# A Nanobody Interface Around an Exposed Tryptophan

One tryptophan gives this binding site its character. It lies on a strand of the target, a DUF3168 domain-containing protein from Nocardiopsis, and its broad aromatic face meets several residues of the binder, a nanobody. The nanobody reaches the target with its three variable loops and with part of its framework. All structures and outcomes here are computed by a prediction model, and no experiment has confirmed any of them.

Target sequence: MASAAWPLQQAIYQRLAGDTELTAITGVHDEVPEAATYPHVLIGEVVEEPDDSHDNQGLTVAFVLHIWSKYRGYGEIGRILAHLDRLLDRRPLTVDGFELVAIFREHHRMLRDPDPTIRHCPVRYRVWLNKER

Starting binder sequence: DVQLVESGGGVVQPGGSLRLSCVASGYSISDFDMGWYRQAPGKEREKVAHIYSSGGAIYADSAKGRFTISRDESKNTVYLQMNSLRPEDTAAYYCRALDVWTFEEYWGQGTLVTVSS

Structure prediction before any mutation:
Amino acid sequence: MASAAWPLQQAIYQRLAGDTELTAITGVHDEVPEAATYPHVLIGEVVEEPDDSHDNQGLTVAFVLHIWSKYRGYGEIGRILAHLDRLLDRRPLTVDGFELVAIFREHHRMLRDPDPTIRHCPVRYRVWLNKER
Amino acid sequence: DVQLVESGGGVVQPGGSLRLSCVASGYSISDFDMGWYRQAPGKEREKVAHIYSSGGAIYADSAKGRFTISRDESKNTVYLQMNSLRPEDTAAYYCRALDVWTFEEYWGQGTLVTVSS
């Protein structure tokens, strides 16, 4: 079975990096940059599982976006998160070789970091895909 | 139960080096992002370094070029190699683990680093 991880990562990167409203307020990276500027969004971990509750060619995929911010408080992270949802949550997305069934934000956490200069918010999205015939 | 134990702290002269270790138990570090934070007396805790479960790392500006975070999954341990130490690096250093799926955080008890002549 062909993995969806790479085409999904590419689709997510292109969706986020191609949006002028998002990129006006944050960097977007699909690999850990040598010299990160703040704020930025990093496309992180991807996990695929077969979806046994449907046809044998279905996949459920989770991926994590990391929001990093140097703004004191959570206002900047909140604005970035709202843009991530606008772009991804329950939106159509072309994933090469796959049919998108659903994508939605599943979980996020505004981490309690006592460092007043840096804030971190990992965000997990859930994707349900079927293989194209 | 997830537990983190730091070690390797001590007293060192300016310009010296130390390697901190953080040994995890109750889980495999392969499922966690790991990091180092520090807190000097009377100051707020600050991030030093973060290493993703995939192996990529990011550093605070104060640490770039001097500190290196690394992981050894066979020993379930994360390291912070600190070179060219300065008096302003004096702090308690804390290991942090973040579960990549649940986003639960775990912290060690800390290890003391003192840089002085």
């Amino acid at each position: 079975m062909a993995s969806a991880a790479w085409p999904l990562q590419q689709a997510i990167y292109q969706r986020l990096a191609g949006d002028t409203e998002l990129t006006a307020i944050t960097g977007v990276h699909d690999e850990v940059p040598e010299a990160a500027t703040y704020p930025h969004v990093l496309i992180g971990e991807v996990v695929e599982e077969p979806d046994d509750s449907h046809d044998n060619q279905g996949l459920t995929v989770a991926f994590v976006l990391h929001i990093w911010s140097k703004y004191r408080g959570y206002g900047e992270i909140g604005r970035i998160l709202a843009h991530l949802d606008r772009l991804l949550d329950r939106r159509p997305l072309t994933v090469d070789g796959f049919e998108l069934v659903a994508i939605f934000r599943e979980h996020h956490r505004m981490l309690r970091d006592p460092d007043p200069t840096i804030r971190h918010c990992p965000v997990r999205y859930r994707v349900w895909l079927n293989k194209e015939r | 139960d997830v537990q983190l134990v730091e070690s390797g702290g001590g007293v060192v002269q300016p310009g010296g080096s130390l390697r901190l270790s953080c040994v995890a138990s109750g889980y495999s570090i392969s499922d966690f992002d790991m990091g180092w934070y520090r807190q000097a007396p009377g100051k707020e805790r600050e991030k030093v370094a973060h290493i993703y479960s995939s192996g990529g790392a990011i550093y605070a500006d104060s640490a770039k070029g001097r500190f290196t975070i690394s992981r050894d999954e066979s020993k379930n341990t994360v390291y912070l190699q600190m070179n060219s130490l300065r008096p302003e690096d004096t702090a308690a250093y804390y290991c942090r683990a973040l579960d990549v799926w649940t986003f639960e955080e775990y912290w060690g008890q800390g290890t003391l680093v003192t840089v002085s002549s």

Residues are numbered sequentially along each chain. The tryptophan is W68 of the target. Around it the site offers apolar strand residues such as L42 and V64, the acidic E45, and a loop from D113 to P116 that alternates aspartate and proline. In the starting binder, Y52 packs on V32, L42 and H66 and hydrogen-bonds to W68, while K47, H50 and I58 pack on W68. Each design below changes the incumbent, meaning the best design so far.

## The first loop at W68

The first design carries D33L, in the binder's first loop. Binding to the target is what is examined for the D33L variant, and the predicted result is a large gain over the incumbent. D33 sits close to the target's E45, and both are negatively charged. L33 instead packs on W68. Elsewhere, the binder's K47 gains a salt bridge with D113. The likely reason is that an apolar side chain suits the tryptophan's face better than a charged one. D33L is carried forward.

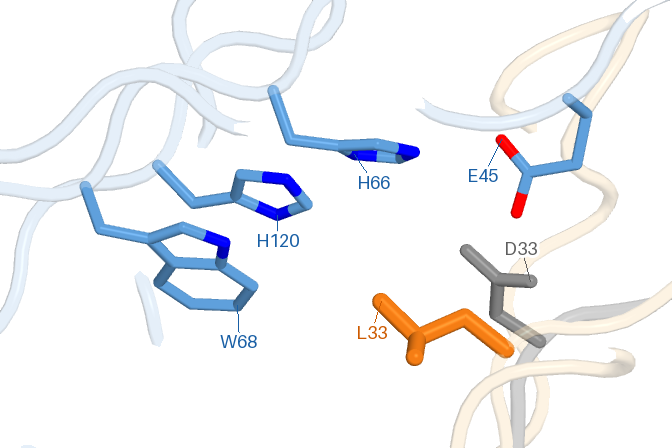
Close-up of D33L, with the old side chain in gray, the new one in orange and target residues E45, H66, W68 and H120 in blue. These views use one predicted model apiece and draw its polar contacts as dashes; some don't hold up in repeat predictions, and the text doesn't count them.

## The second loop beside V32, L42 and Y38

The next design makes two replacements in the second loop, G55R and I58Y. Here is what the pair does to this binder: it raises predicted affinity, by a plain margin. G55 has no steady contact with the target. R55 hydrogen-bonds to Q9 and to the backbone of I43 and G44, packs on L42 and G44, and pairs backbone to backbone with V32. I58 packs on V32 and A36, whereas Y58 packs on A36 and Y38 and hydrogen-bonds to Y38. The long, polar arginine probably helps by reaching groups that glycine cannot, but the two replacements are not separated. Both are carried forward.

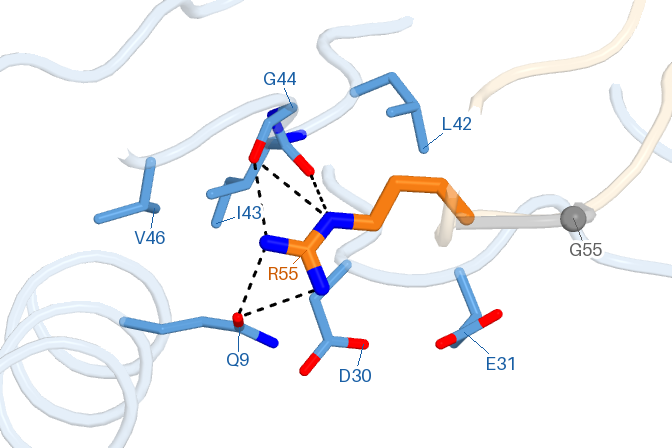
Close-up of G55R, with the old binder laid onto the new pose and target residues Q9, D30, E31, L42, I43, G44 and V46 drawn.

S54G changes the neighboring position in the same loop. Placed in the incumbent, it leaves predicted binding to the target about where it was. S54 only grazes the target's E31, and G54 does the same. With so little contact to lose, a small change in side chain would be expected to matter little. The incumbent keeps S54.

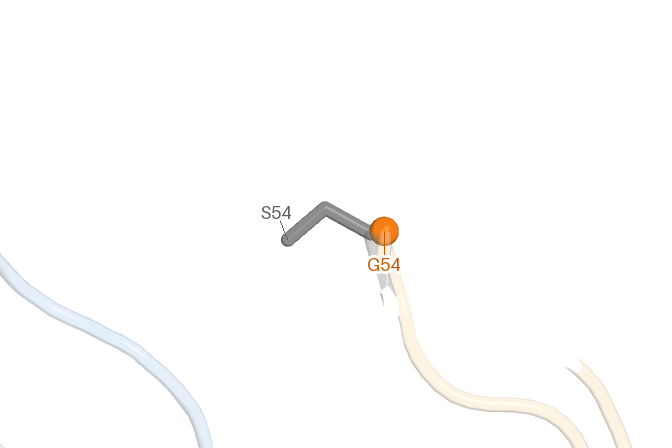
Close-up of S54G, where no target residue is close enough to be drawn.

Y58L tests the tyrosine at position 58 by itself. Predicted affinity for the Y58L variant stays about the same. Y58 packs on A36 and Y38 and hydrogen-bonds to Y38, while L58 gives up those contacts and packs on V32. One apolar contact appears to make up for the other, which suggests that this spot does not depend on an aromatic ring or a hydroxyl group. The incumbent keeps Y58.

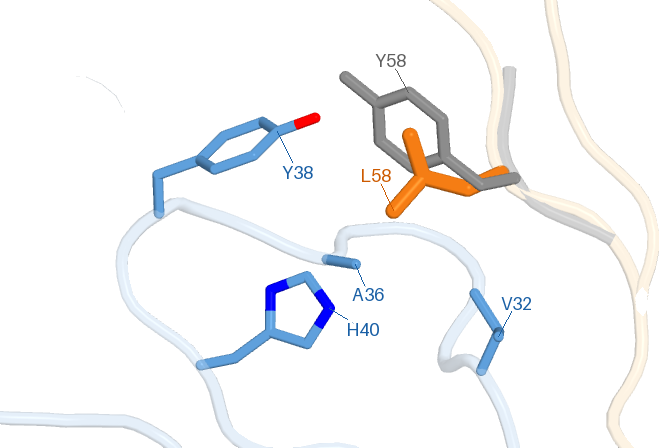
Close-up of Y58L, with target residues V32, A36, Y38 and H40 drawn.

Y52V and S53A come together, also in the second loop. Binding to the target is what is examined for this variant, and the predicted result is a plain loss relative to the incumbent. Y52 packs on V32, L42 and H66 and hydrogen-bonds to W68. V52 keeps only the packing on L42. S53 makes only slight contact with E45, and A53 has no steady contact at all. Valine is smaller than tyrosine and has no polar group, a plausible source of the loss, although S53A is not tested alone. Neither replacement is kept.

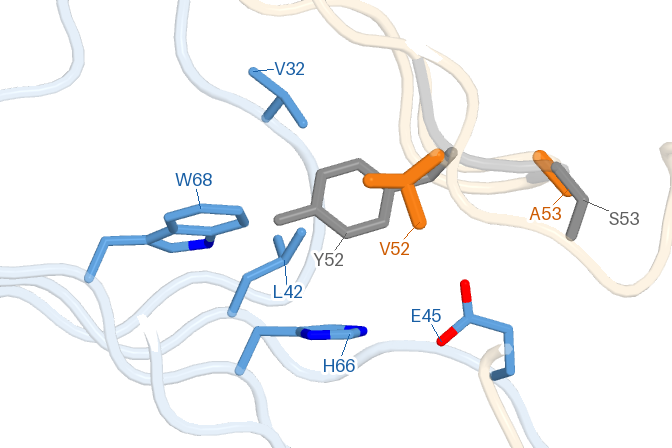
Close-up of Y52V and S53A, with target residues V32, L42, E45, H66 and W68 drawn.

## The third loop, from P114 to the strands

E105P sits near the end of the binder's third loop. Here is what E105P does to this binder: it lowers predicted affinity by a large margin. E105 has only a passing contact with the target's P114, and the model cannot place P105 with confidence. The lost contact is too slight to explain such a drop. Proline's rigid backbone may disturb the loop itself, but that is an inference. The incumbent keeps E105.

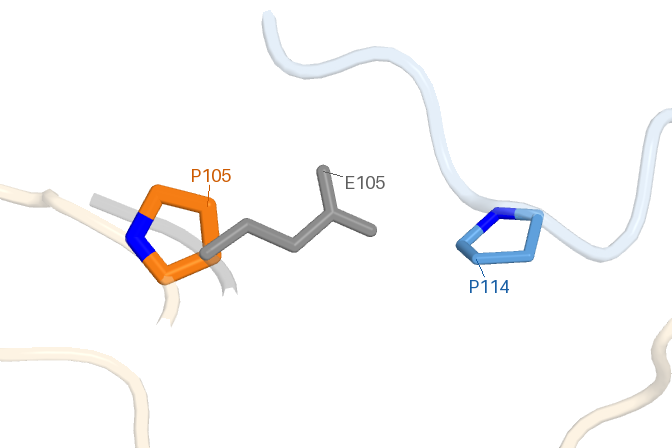
Close-up of E105P, with target residue P114 drawn.

Y52S and W101L join a second-loop change to one in the third loop. The pair, when placed in the incumbent, shifts predicted binding to the target unfavorably, and by a lot. Y52 has the contacts described above. W101 packs on E45, V46, V47, A62 and V64, and its backbone hydrogen-bonds to R124. Neither new side chain has a reliable modelled position. Both replacements swap a large aromatic side chain for a smaller one without a ring, which probably leaves much of the apolar surface poorly filled. How the loss divides between them is unknown, and the incumbent is unchanged.

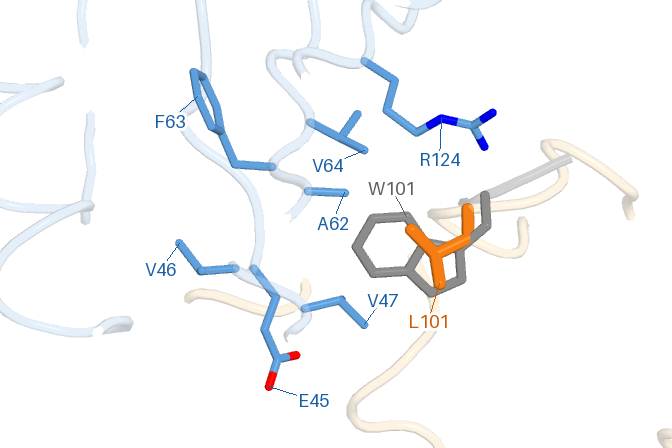
Close-up of W101L, with target residues E45, V46, V47, A62, F63, V64 and R124 drawn.

Y58W and R96D likewise span the second and third loops. Predicted affinity for this variant goes down sharply. Y58 packs on A36 and Y38, and R96 packs on P114, which lies between two aspartates, D113 and D115. The model settles neither W58 nor D96 into a trustworthy position. R96D turns a positive charge negative beside that acidic loop, so repulsion is a reasonable suspect, but Y58W could also contribute. Neither replacement is carried forward.

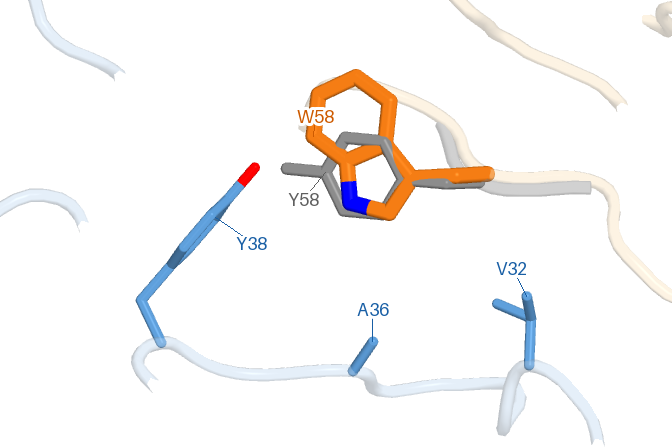
Close-up of Y58W, with the variant laid onto the earlier design's pose and target residues V32, A36 and Y38 drawn.

## Back to W68 and the loop around V32

L33R returns to the first loop. Binding to the target is what is examined for the L33R variant, and the predicted result is a large loss relative to the incumbent. L33 packs on W68, while R33 has no dependable placement. The position faces an aromatic surface, and a long charged side chain probably suits it less than leucine. The aspartate of the starting binder fits the same reading, since it too was charged and fared worse than leucine. L33 stays.

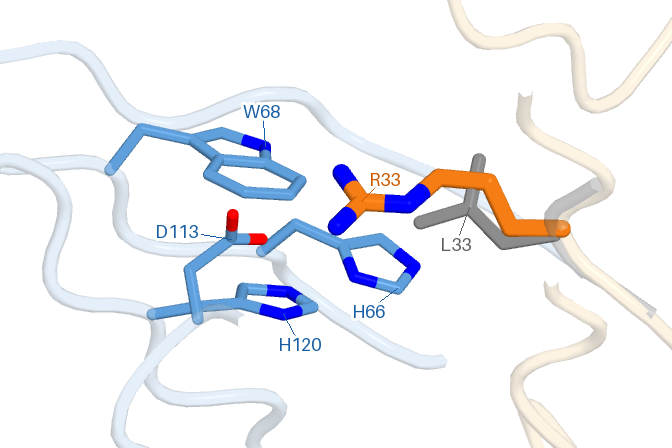
Close-up of L33R, with the variant laid onto the earlier design's pose and target residues H66, W68, D113 and H120 drawn.

S54V and Y58N are both in the second loop. Here is what the pair does to this binder: it lowers predicted affinity by a large margin. V54 loses even the slight touch on E31. N58 trades the packing on A36 and Y38 for a hydrogen bond to the backbone of the target's P33, and the binder's K47 loses its salt bridge with D113. Since leucine is tolerated at 58, the trouble with asparagine may be that it is small and polar where apolar contact is useful. S54V is not tested alone, so its share remains open. The incumbent stands.

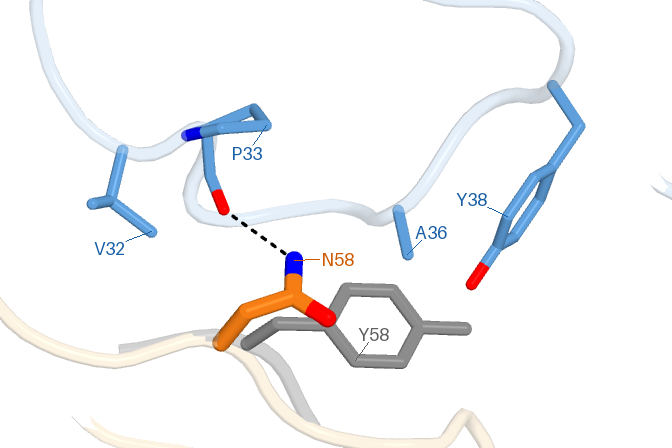
Close-up of Y58N, with target residues V32, P33, A36 and Y38 drawn.

G56R and V100L pair another second-loop change with one in the third loop. Placed in the incumbent, they shift predicted binding to the target strongly in the unfavorable direction. G56 barely meets E31 and V32. R56 packs on E31 and hydrogen-bonds to the backbone of D30 and I43. L100 keeps the packing on E45 that V100 has and adds a backbone hydrogen bond to R124. Against these gains, R55 loses its hydrogen bond to Q9 and its backbone pairing with V32, and Y37 no longer packs on D115. A second bulky arginine may crowd R55, though the contacts do not fully account for so large a loss. Neither replacement is kept.

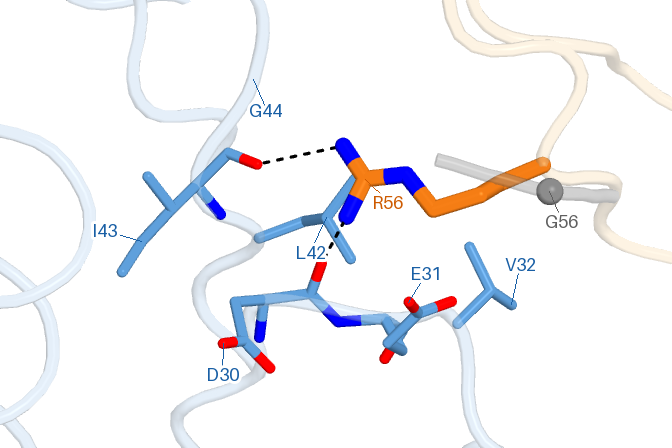
Close-up of G56R, with target residues D30, E31, V32, L42, I43 and G44 drawn.

## The third loop beside R109 and D113

F103L and E105Y are both in the third loop. Predicted affinity for this variant goes down by a large margin. F103 packs on H107, H108, R109 and P122, and its backbone hydrogen-bonds to R109. E105 only skims P114. Neither L103 nor Y105 is placed with confidence, so the contacts cannot show which replacement does the harm. The incumbent keeps both F103 and E105.

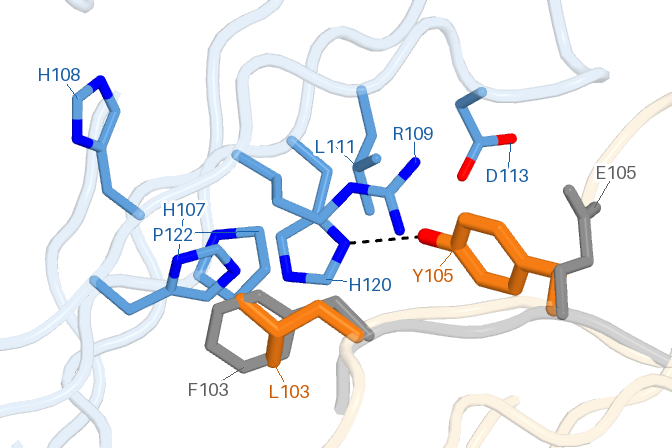
Close-up of F103L and E105Y, with target residues H107, H108, R109, L111, D113, H120 and P122 drawn.

D99N and F103L put the same leucine beside a different partner. Binding to the target is what is examined for this variant, and the predicted result is a plain gain over the incumbent. Position 99 has no steady target contact before or after. L103 packs on R109 and P122 only, giving up the two histidines and the backbone hydrogen bond. V100 gains packing on H66, while Y37 loses its packing on D115. On balance, the contacts do not explain the gain, and the credit cannot be divided. The result does show that leucine at 103 is not harmful in every setting. Both N99 and L103 are carried forward.

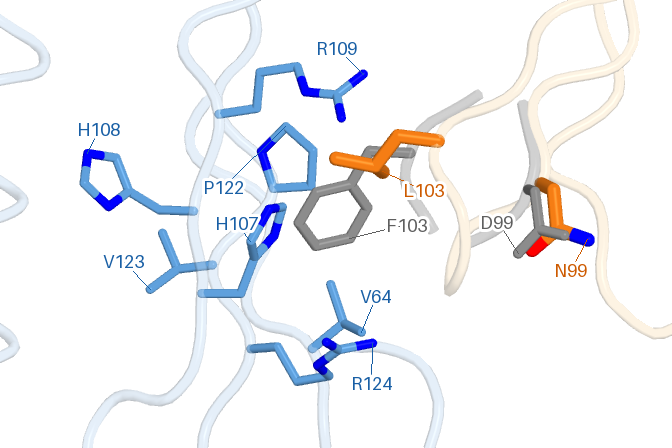
Close-up of F103L and D99N, with target residues V64, H107, H108, R109, P122, V123 and R124 drawn.

R96L changes the arginine near the start of the third loop. Here is what R96L does to this binder: it lowers predicted affinity by a large margin. In the incumbent, R96 forms a salt bridge with D113 and packs on P114. Leucine has no charge to pair with the aspartate, and the model gives L96 no reliable position. Loss of the positive charge is the likely cause, in keeping with the poor result for the design containing R96D. R96 stays.

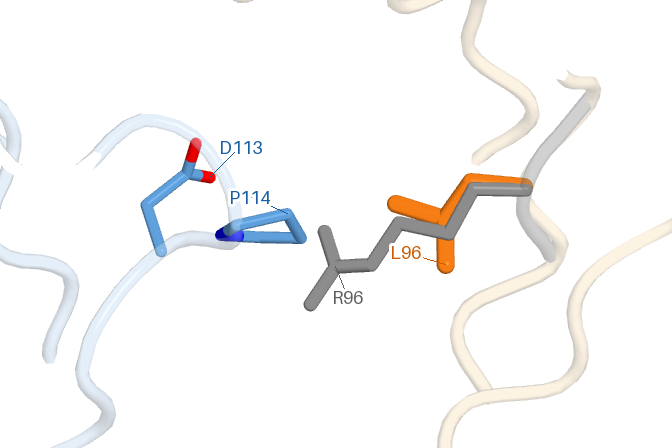
Close-up of R96L, with the variant laid onto the earlier design's pose and target residues D113 and P114 drawn.

## W68 and the apolar strands

H50Y lies at the start of the second loop. Placed in the incumbent, it shifts predicted binding to the target unfavorably, again by a lot. H50 packs on W68, and Y50 cannot be positioned with confidence. Both side chains are aromatic, so the lost contact alone says little about the cause. Tyrosine's larger size may be a poor fit here, but that is tentative. H50 stays.

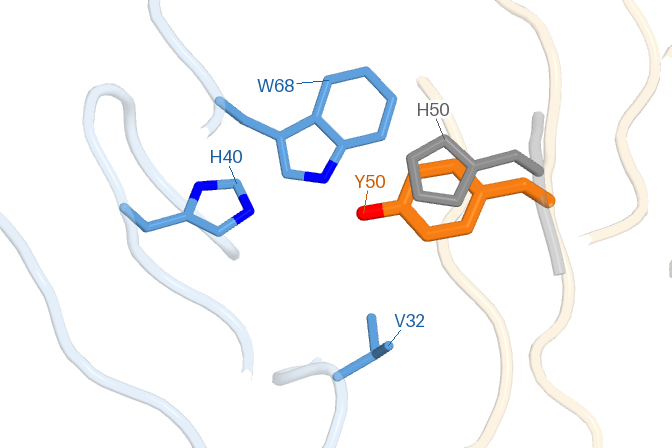
Close-up of H50Y, with target residues V32, H40 and W68 drawn.

R96M and W101F fall at two third-loop positions. Predicted affinity for this variant goes down by a large margin. R96 has its salt bridge with D113, which the uncharged methionine cannot form. W101 packs on E45, V46, V47, A62, F63, V64 and R124, and its backbone hydrogen-bonds to R124. Phenylalanine is aromatic but smaller. Neither new side chain is modelled with confidence. Since R96L alone is costly, losing the arginine may account for much of the drop, and the effect of W101F remains unresolved. Neither replacement is kept.

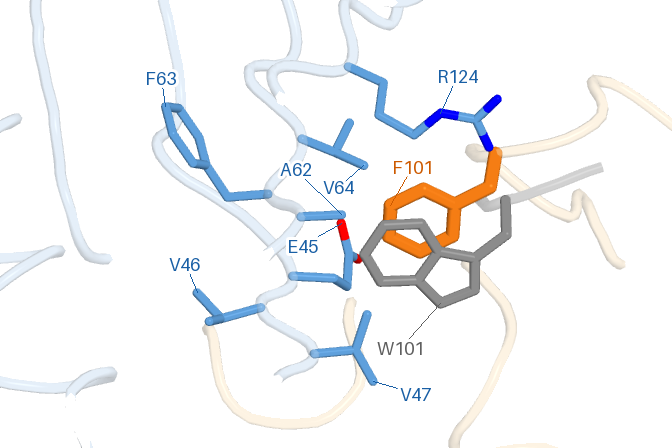
Close-up of W101F, with the variant laid onto the earlier design's pose and target residues E45, V46, V47, A62, F63, V64 and R124 drawn.

Y52D and R55G are both in the second loop. Binding to the target is what is examined for this variant, and the predicted result is a large loss relative to the incumbent. Y52 still spans V32, L42, H66 and W68, and R55 still reaches Q9, V32, L42, I43 and G44. The model finds no trustworthy placement for D52 or G55. A small charged side chain is likely to be a poor substitute for tyrosine on this largely apolar patch, and glycine has no side chain to replace the arginine's contacts. The two effects cannot be separated. The incumbent remains.

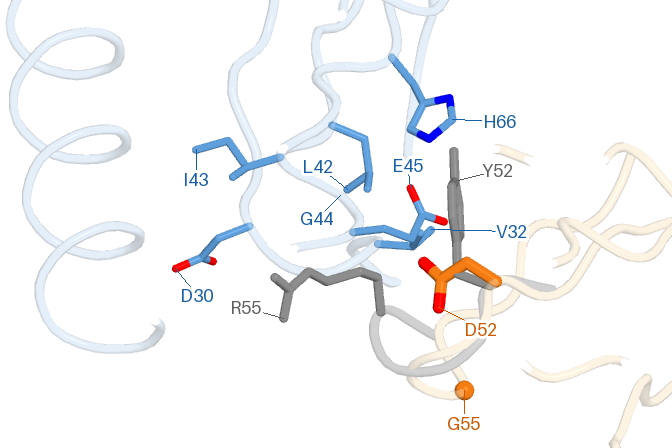
Close-up of R55G and Y52D, with the variant laid onto the earlier design's pose and target residues D30, V32, L42, I43, G44, E45 and H66 drawn.

## The final complex

The overall best is the design that carries D33L, G55R, I58Y, D99N and F103L. It is predicted to bind far better than the starting binder, and its interface is modelled with confidence.

Final binder sequence: DVQLVESGGGVVQPGGSLRLSCVASGYSISDFLMGWYRQAPGKEREKVAHIYSSRGAYYADSAKGRFTISRDESKNTVYLQMNSLRPEDTAAYYCRALNVWTLEEYWGQGTLVTVSS

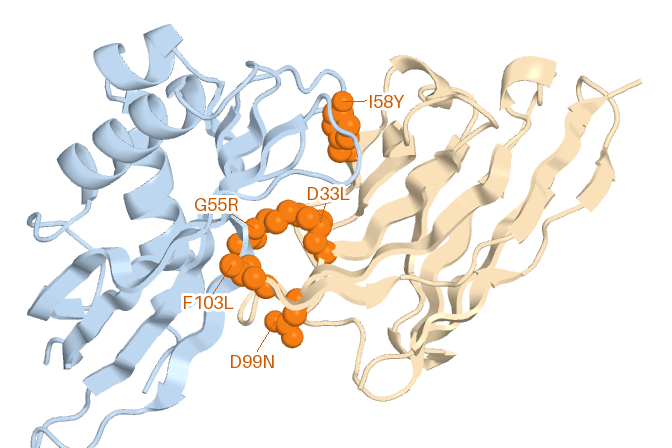
The whole final complex, with the target in pale blue, the binder in pale orange and the side chains that differ from the start as orange spheres.

## What this target wants from a binder

The predictions favor apolar or aromatic contact around W68. Position 33 calls for an apolar side chain such as leucine, and both charged residues seen there fare worse. Position 50 favors histidine over tyrosine, for reasons that remain unclear. Position 52 favors tyrosine, which combines packing with a hydrogen bond to W68. All three designs that replace it lose, though each also carries a second change.

Position 101 appears to need the full bulk of tryptophan against the V46, V47 and V64 surface, with the same caution about paired changes. Position 96 needs a positive charge for D113. Leucine alone is costly there, and the designs with aspartate or methionine also lose.

Arginine at 55 is favored for its reach to Q9 and the I43 and G44 backbone, although it has only been tried alongside other changes. Position 58 accepts tyrosine or leucine, while asparagine is doubtful. Position 54 tolerates glycine. Leucine at 103 works together with asparagine at 99, but not beside tyrosine at 105.

The changes to avoid are a charge facing W68, the loss of the arginine beside D113, and proline at 105. An added arginine at 56 is also suspect, though it has only been seen together with V100L.